# A minibinder for a Paenibacillaceae universal stress protein

The starting design is a 64-residue minibinder that lays one β-strand along the last strand of its target, a universal stress protein from Paenibacillaceae.

Target: MSEYKHILVAIDGSQHAMKALEAAKTLSKQLQGEPHLTVLHVNPALSMNEPPVGVDVDERIEEEGRHILEPASDFLKDEGISYRMLTGHGDPASIICQSAEQEQADLIIMGTRGKGLVSEIILGSVSHHVIQHAPCPVLTVK

Starting design: MEEKEEIMLYFRGRLPGEISEDLPYIEIEFDGISLSIRPENLKKNPEAYEKLLKAALKYYKENQ

A model of the two together, with the target as the first chain:
Amino acid sequence: MSEYKHILVAIDGSQHAMKALEAAKTLSKQLQGEPHLTVLHVNPALSMNEPPVGVDVDERIEEEGRHILEPASDFLKDEGISYRMLTGHGDPASIICQSAEQEQADLIIMGTRGKGLVSEIILGSVSHHVIQHAPCPVLTVK
Amino acid sequence: MEEKEEIMLYFRGRLPGEISEDLPYIEIEFDGISLSIRPENLKKNPEAYEKLLKAALKYYKENQ
Repeated sequence: MSEYKHILVAIDGSQHAMKALEAAKTLSKQLQGEPHLTVLHVNPALSMNEPPVGVDVDERIEEEGRHILEPASDFLKDEGISYRMLTGHGDPASIICQSAEQEQADLIIMGTRGKGLVSEIILGSVSHHVIQHAPCPVLTVK
Repeated sequence: MEEKEEIMLYFRGRLPGEISEDLPYIEIEFDGISLSIRPENLKKNPEAYEKLLKAALKYYKENQ
């Protein structure tokens, strides 16, 4: 069966990630099978040597994820799209590929570059590693 | 004003006879998006990838 059932969208709060989310919304409506979108944000591990005073490390990680994921949810809601939000912790490229395997993703959508990159020619290190290791096609959006 | 469709096909990573650490993959670049696929994943489900390409082309045309 050649239907797309699961699409993983990786975002990091950058402009490229938001364009990736726009593409995911449009493509999910165009692809047969009405795929389910998982919108993933990966928080890097915090240093345990100097945690913020009065803040639980897990709580801080969840807060960072909500700050990025809530606007993404607002963008997708009321569009008739099946979606969920997911926060991962660790190395972004590894977590994206691992999540794609766990969710049985048929497609990964992500930005070409993360925050701070300006060159159109150079893939960000995360997207390059995802392309090298993903179990499925990768669509990058700039 | 001239309207152009710019679709580029690239073979990326290690080519036969080259030294590179990158695994080979095919990139089809539309203005604003790129679809990248390693050949082993393409062989698994070529019909699904054809449908994805058609959807990506439609997306590209609608965002010009």

Binder G32, S34 and S36 make backbone hydrogen bonds to target K142, T140 and V138, while binder I33 and L35 rest against target L139. On one flank, binder D22, L23, Y25 and R38 meet the target helix carrying H128, I131 and Q132. On the other, the binder's long final helix covers target Y4, L107 and P137 and reaches the helix bearing target T26, Q30 and L31.

All structures and effects here come from comparing computer-predicted interfaces, and none is measured. Each mutant is built on the running best and compared with it, and every change is to the binder.

## The pairing strand and the long helix

With L35V, computed binding goes up. This position lies in the pairing strand, and valine touches target L139 just as leucine does, so the contacts do not explain the gain. Valine's β-branched side chain favors strand geometry and may steady the paired backbone. This mutant becomes the running best.

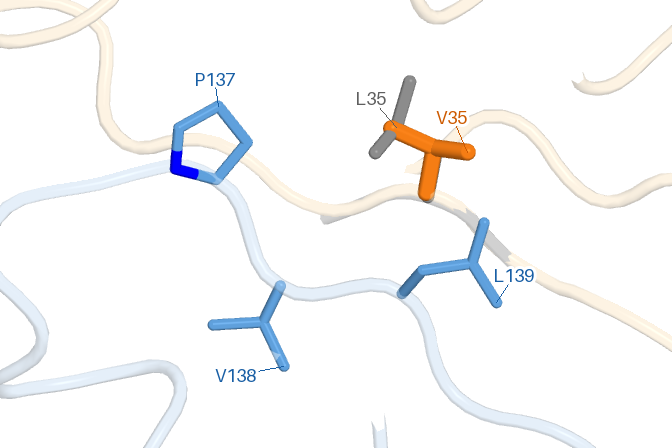
L35V beside target P137, V138 and L139, with the old side chain gray, the new one orange and target residues blue. These views use one predicted model apiece and draw its polar contacts as dashes; the text counts only contacts that most of the models share.

K58S+Y59I lowers predicted affinity and is set aside. Near the end of the long helix, serine replaces the lysine's packing against target Q30 with a hydrogen bond. Isoleucine keeps the tyrosine's contact with target T26 but trades A23 for L27. Both new side chains are smaller and may cover the target helix less well, though their effects cannot be separated.

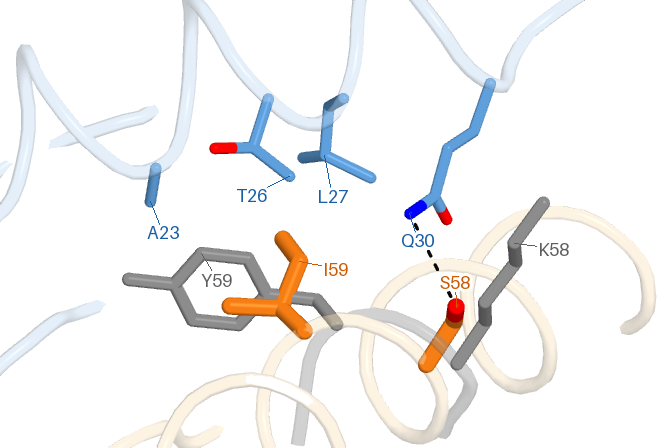
K58S+Y59I with target A23, T26, L27 and Q30.

E47M leaves the modelled interface about as good as before. At the start of the long helix, either side chain only grazes target S2, and elsewhere binder I33 loses touch with target L139. A hydrophobic residue seems to have little to bury at this rim, and E47 stays.

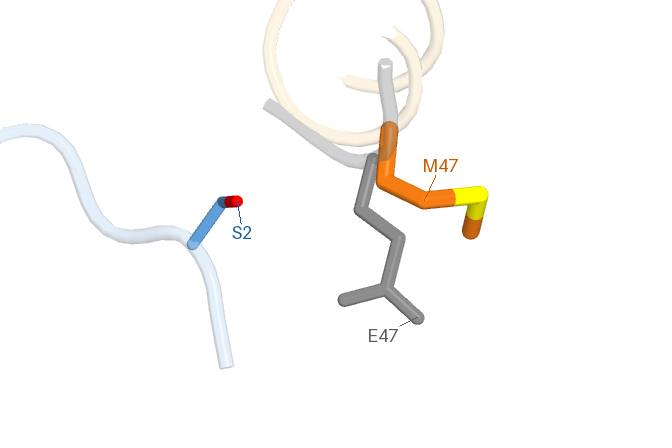
E47M near target S2.

Y49F+K51A is expected to enhance affinity. Phenylalanine keeps the tyrosine's contact with target P137, so the hydroxyl appears dispensable. Alanine gives up the lysine's contact with target S2 and only brushes target Y4 and L31. Binder A48 gains a backbone hydrogen bond to target S2, and binder Y25 and R38 pick up target H128 and H133, although binder L52 leaves target Y4. The trimmed helix may seat better, but neither change can take the credit alone. Both enter the running best.

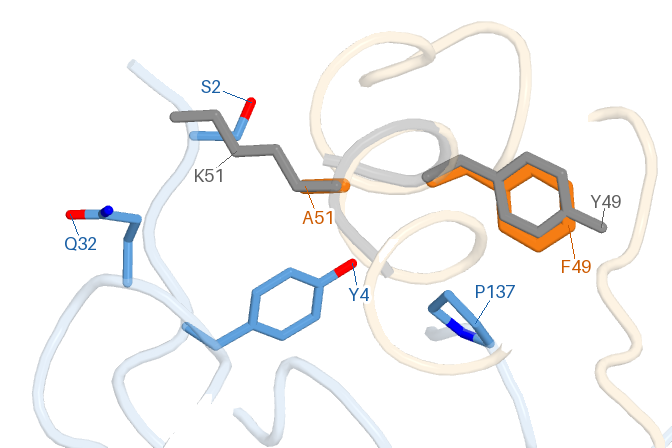
Y49F+K51A with target S2, Y4, Q32 and P137.

The mutant L23Y+L52Y brings a large predicted loss and is dropped. Binder L52 sits against target L107 and P137, whereas tyrosine leaves P137 and reaches toward target K5, I7, L31 and D106. On the other flank, tyrosine at binder position 23 keeps target H133 but loses the backbone hydrogen bond to Q132, and binder Y25 and R38 also shed contacts. The bulkier rings may disturb the fit on both sides.

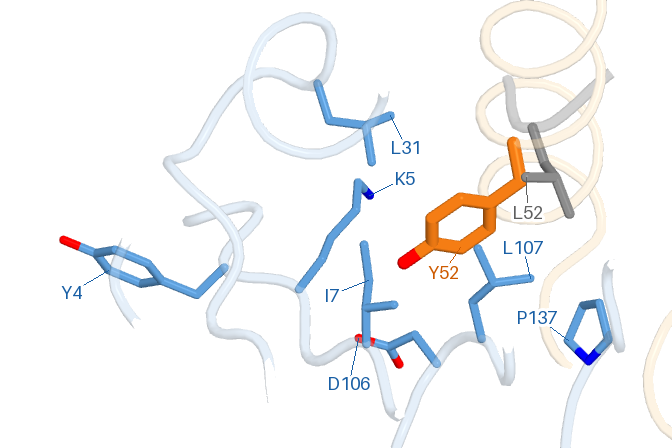
L52Y among target Y4, K5, I7, L31, D106, L107 and P137.

## The hairpin turn and the strand pairing

Predicted affinity holds steady with E29Q. The glutamate, in the strand leading into the binder's hairpin turn, forms a salt bridge with target K142, while glutamine makes no lasting contact. Exposed ion pairs compete with water and often contribute little, which may apply here. The running best keeps E29.

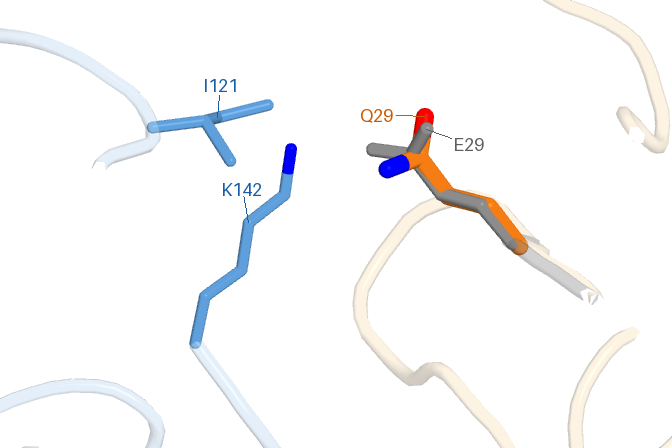
E29Q with target I121 and K142.

M1P+G32I also makes no clear difference to computed binding and is not kept. The binder's first residue has no stable target contact in either form. In the turn, isoleucine preserves the glycine's backbone hydrogen bond to target K142, suggesting that this bond does not need glycine's flexibility.

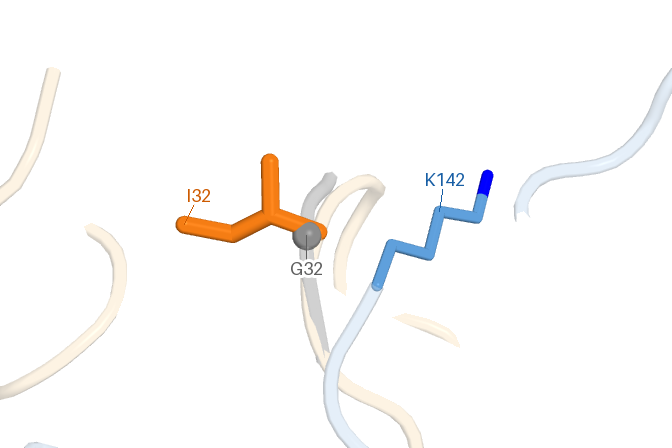
G32I beside target K142.

With G32P+S36N, the modelled interface improves. Proline retains the backbone bond to target K142 and may stiffen the turn. In the pairing strand, asparagine keeps the serine's contact with target I131 and its backbone pairing with V138. Its longer amide side chain can both donate and accept hydrogen bonds, and the residue adds bonds to target T140 and the V138 backbone.

Nearby, binder R38 and K44 gain hydrogen bonds to the backbone of target I131 and P135, while binder Y25 and V35 lose some packing. The new polar network is a plausible source of the gain, but proline's share is unknown. The pair joins the running best.

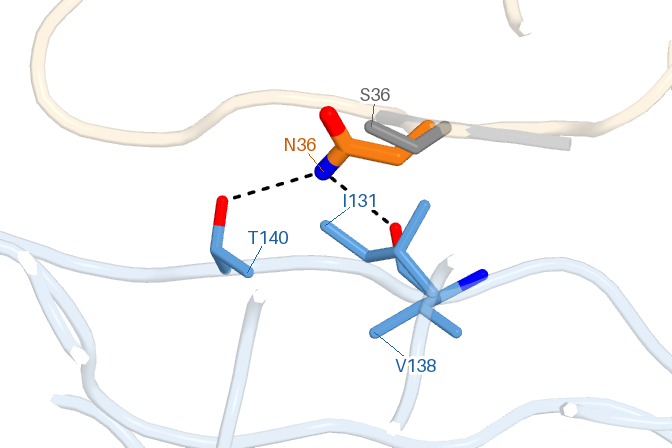
S36N with target I131, V138 and T140.

## The loops around the pairing strand

Computed binding goes down with P16V+N41I, so the running best stands. Binder position 16, in a loop, makes no lasting target contact before or after. N41, in the binder's short helix, hydrogen-bonds to the backbone of target A134. Isoleucine cannot do this, though it still lies against target P135 and C136. Binder L23, R38 and K44 lose hydrogen bonds too, and this mutant alone cannot show which change is responsible.

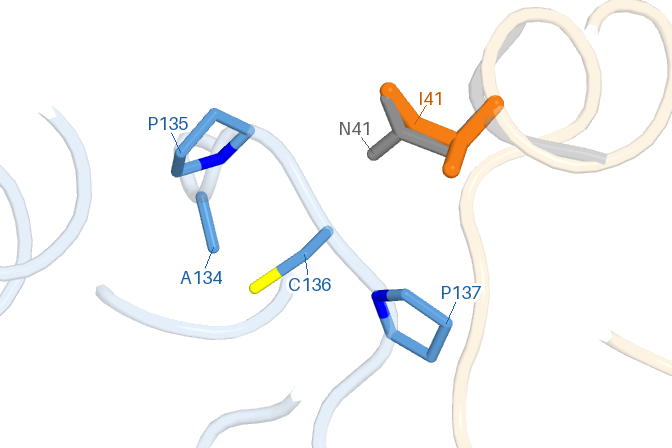
N41I with target A134, P135, C136 and P137.

E29D+D31G gives neither a predicted gain nor a loss and is left behind. The shorter acid at binder position 29 still pairs with target K142. Glycine in the turn gives up D31's salt bridge to that lysine but makes a backbone hydrogen bond to it, which may compensate.

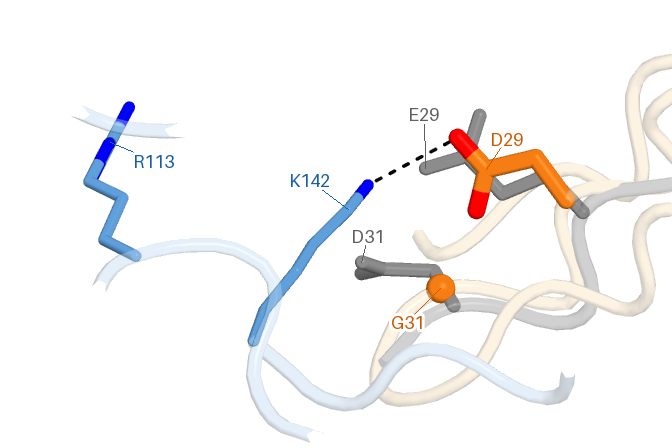
E29D+D31G with target R113 and K142.

For D31S+F49E, predicted affinity is much lower, and the mutant is discarded. Serine loses the salt bridge to target K142. Binder F49 by now only skims target Y4, and glutamate lightly touches Y4 and P137. Since the previous mutant tolerates losing D31, suspicion falls on position 49, where a charge replaces a ring beside a nonpolar patch. The ring might also support the binder's own fold, as such light contacts hardly explain so large a loss.

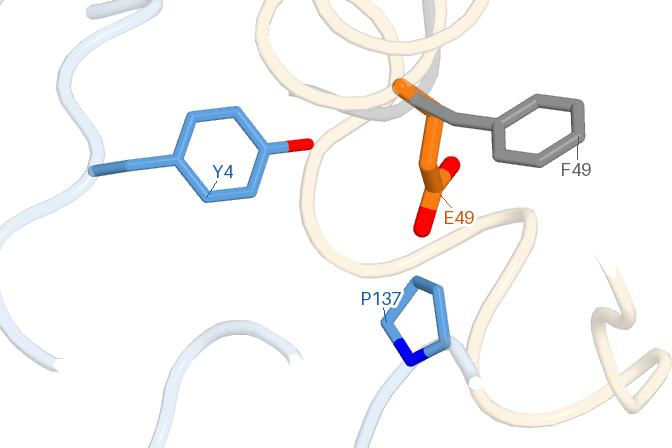
F49E near target Y4 and P137.

R38T+E47Q leaves computed binding essentially level and is not adopted. R38, just past the pairing strand, hydrogen-bonds to the backbone of target I131, Q132 and A134, as suits a positive group at a helix's C-terminal end. Threonine keeps only a contact with Q132, and glutamine at binder position 47 loses a backbone bond to target S2. Binder Y25, however, gains a hydrogen bond to target H128, and binder L23 settles against Q132, perhaps offsetting the losses.

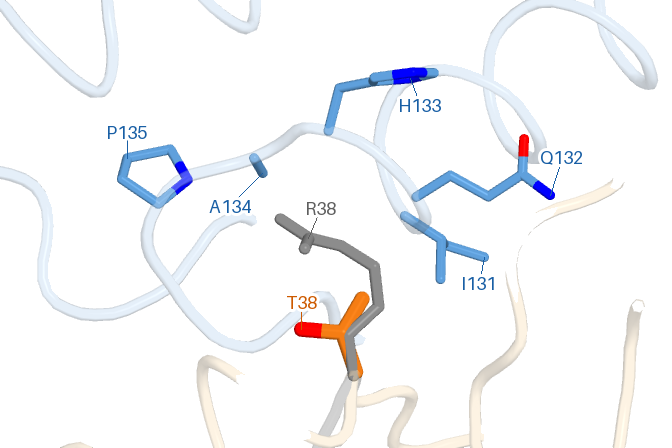
R38T with target I131, Q132, H133, A134 and P135.

The modelled interface deteriorates with E21L+D31E, and neither change is kept. Binder E21 has only a glancing contact with target Q132, and leucine has none. Glutamate at position 31 preserves the charge but loses the salt bridge to target K142, so side-chain length may matter in this turn. Binder N36 also loses its bond to target T140, and binder L23 and R38 lose bonds to the target helix, so the cost may be spread widely.

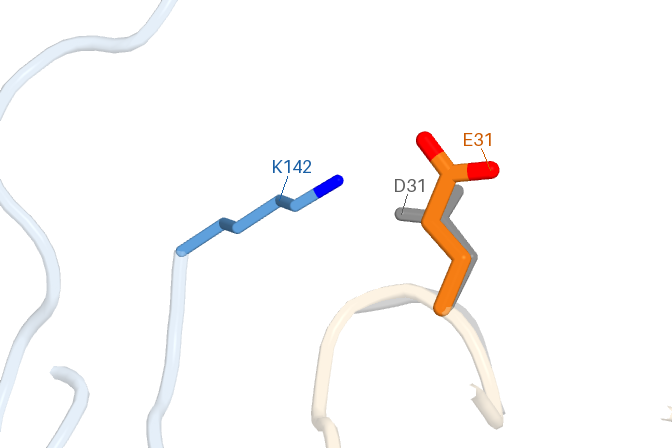
D31E near target K142.

## The helices and the flanking strand

L52Y+Y59M is expected to reduce affinity and is not carried forward. Methionine keeps the tyrosine's contacts with target A23 and T26. Tyrosine at binder position 52 again leaves target P137, touching more residues and hydrogen-bonding to target D106, while binder A48 loses its hold on target Y4. Both mutants containing L52Y fare worse, suggesting that the ring displaces the helix, though it is never tested alone.

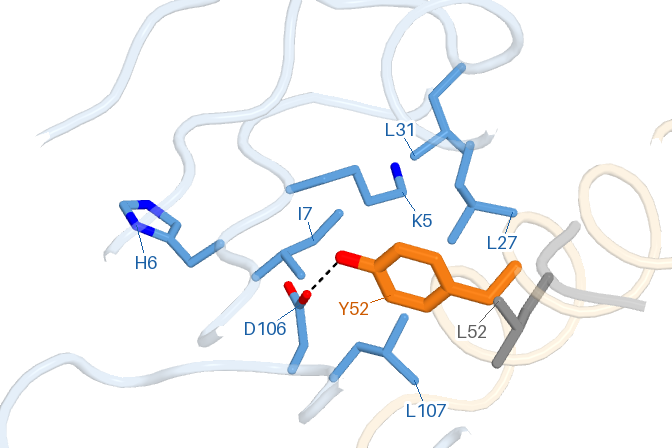
L52Y among target K5, H6, I7, L27, L31, D106 and L107.

N41I on its own leaves predicted affinity about the same, and N41 stays. The hydrogen bond to target A134 disappears, as does binder K44's bond to P135, but isoleucine extends its packing to target P137. Nonpolar contact apparently can stand in for the polar bonds. The earlier loss with P16V+N41I therefore points to P16V or the combination, perhaps through the shape of the binder's loop.

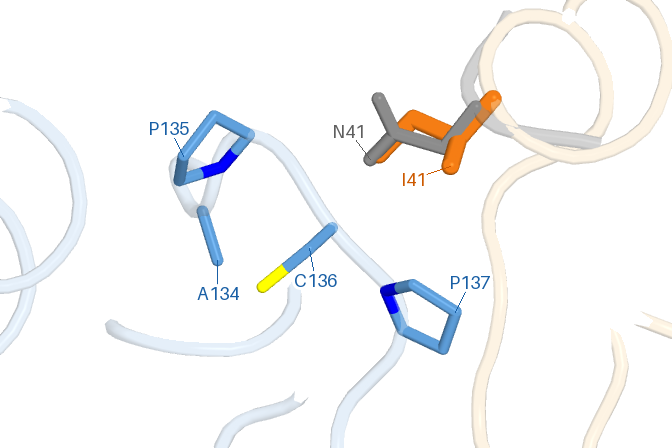
N41I on its own, with target A134, P135, C136 and P137.

Y25T+K58S produces a predicted loss and is set aside. In the binder's flanking strand, threonine keeps the tyrosine's contact with target I131 and adds Q132, but binder R38 and K44 lose hydrogen bonds nearby. Serine at position 58 now scarcely reaches target Q30. K58S appears only in mutants that fare worse, so the lysine's length may help, but its partner changes could equally be responsible.

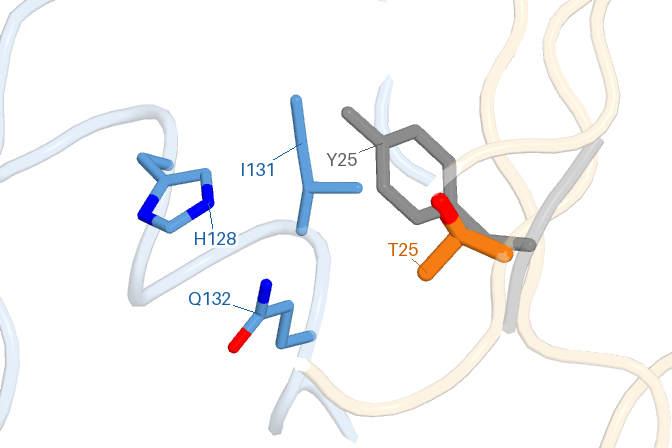
Y25T with target H128, I131 and Q132.

## The whole interface

The best design overall carries G32P+L35V+S36N+Y49F+K51A. Its computed binding is far better than that of the start, and its interface is predicted with confidence.

Final design: MEEKEEIMLYFRGRLPGEISEDLPYIEIEFDPISVNIRPENLKKNPEAFEALLKAALKYYKENQ

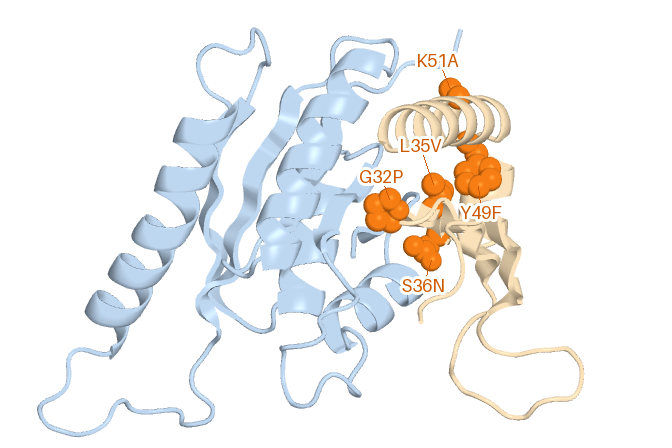
The final complex, with the target pale blue, the binder pale orange and side chains that differ from the start as orange spheres.

## What this target wants from a binder

The predictions favor a strand whose backbone pairs with target V138, T140 and K142 through binder positions 36, 34 and 32. They favor valine at 35 and, as a pair, proline at 32 with asparagine at 36, which reaches target T140. Hydrophobic I33 covers target L139 and V141.

On the long helix, they favor phenylalanine at 49 together with alanine at 51, and leucine at 52 against target L107 and P137. Large side chains at binder positions 58 and 59 appear to suit target Q30, A23 and T26, as tyrosine at 25 suits target I131. Binder positions 29, 38, 41 and 47 tolerate the substitutions tried with little net effect.

The changes to be most wary of are tyrosine at 23 or 52 and a negative charge at 49, followed by glutamate at 31, leucine at 21, loss of P16 and smaller residues at 25, 58 or 59. Each is seen only alongside another change, so these cautions are inferences. In these models, a longer list of contacts at one position does not by itself mean a better interface.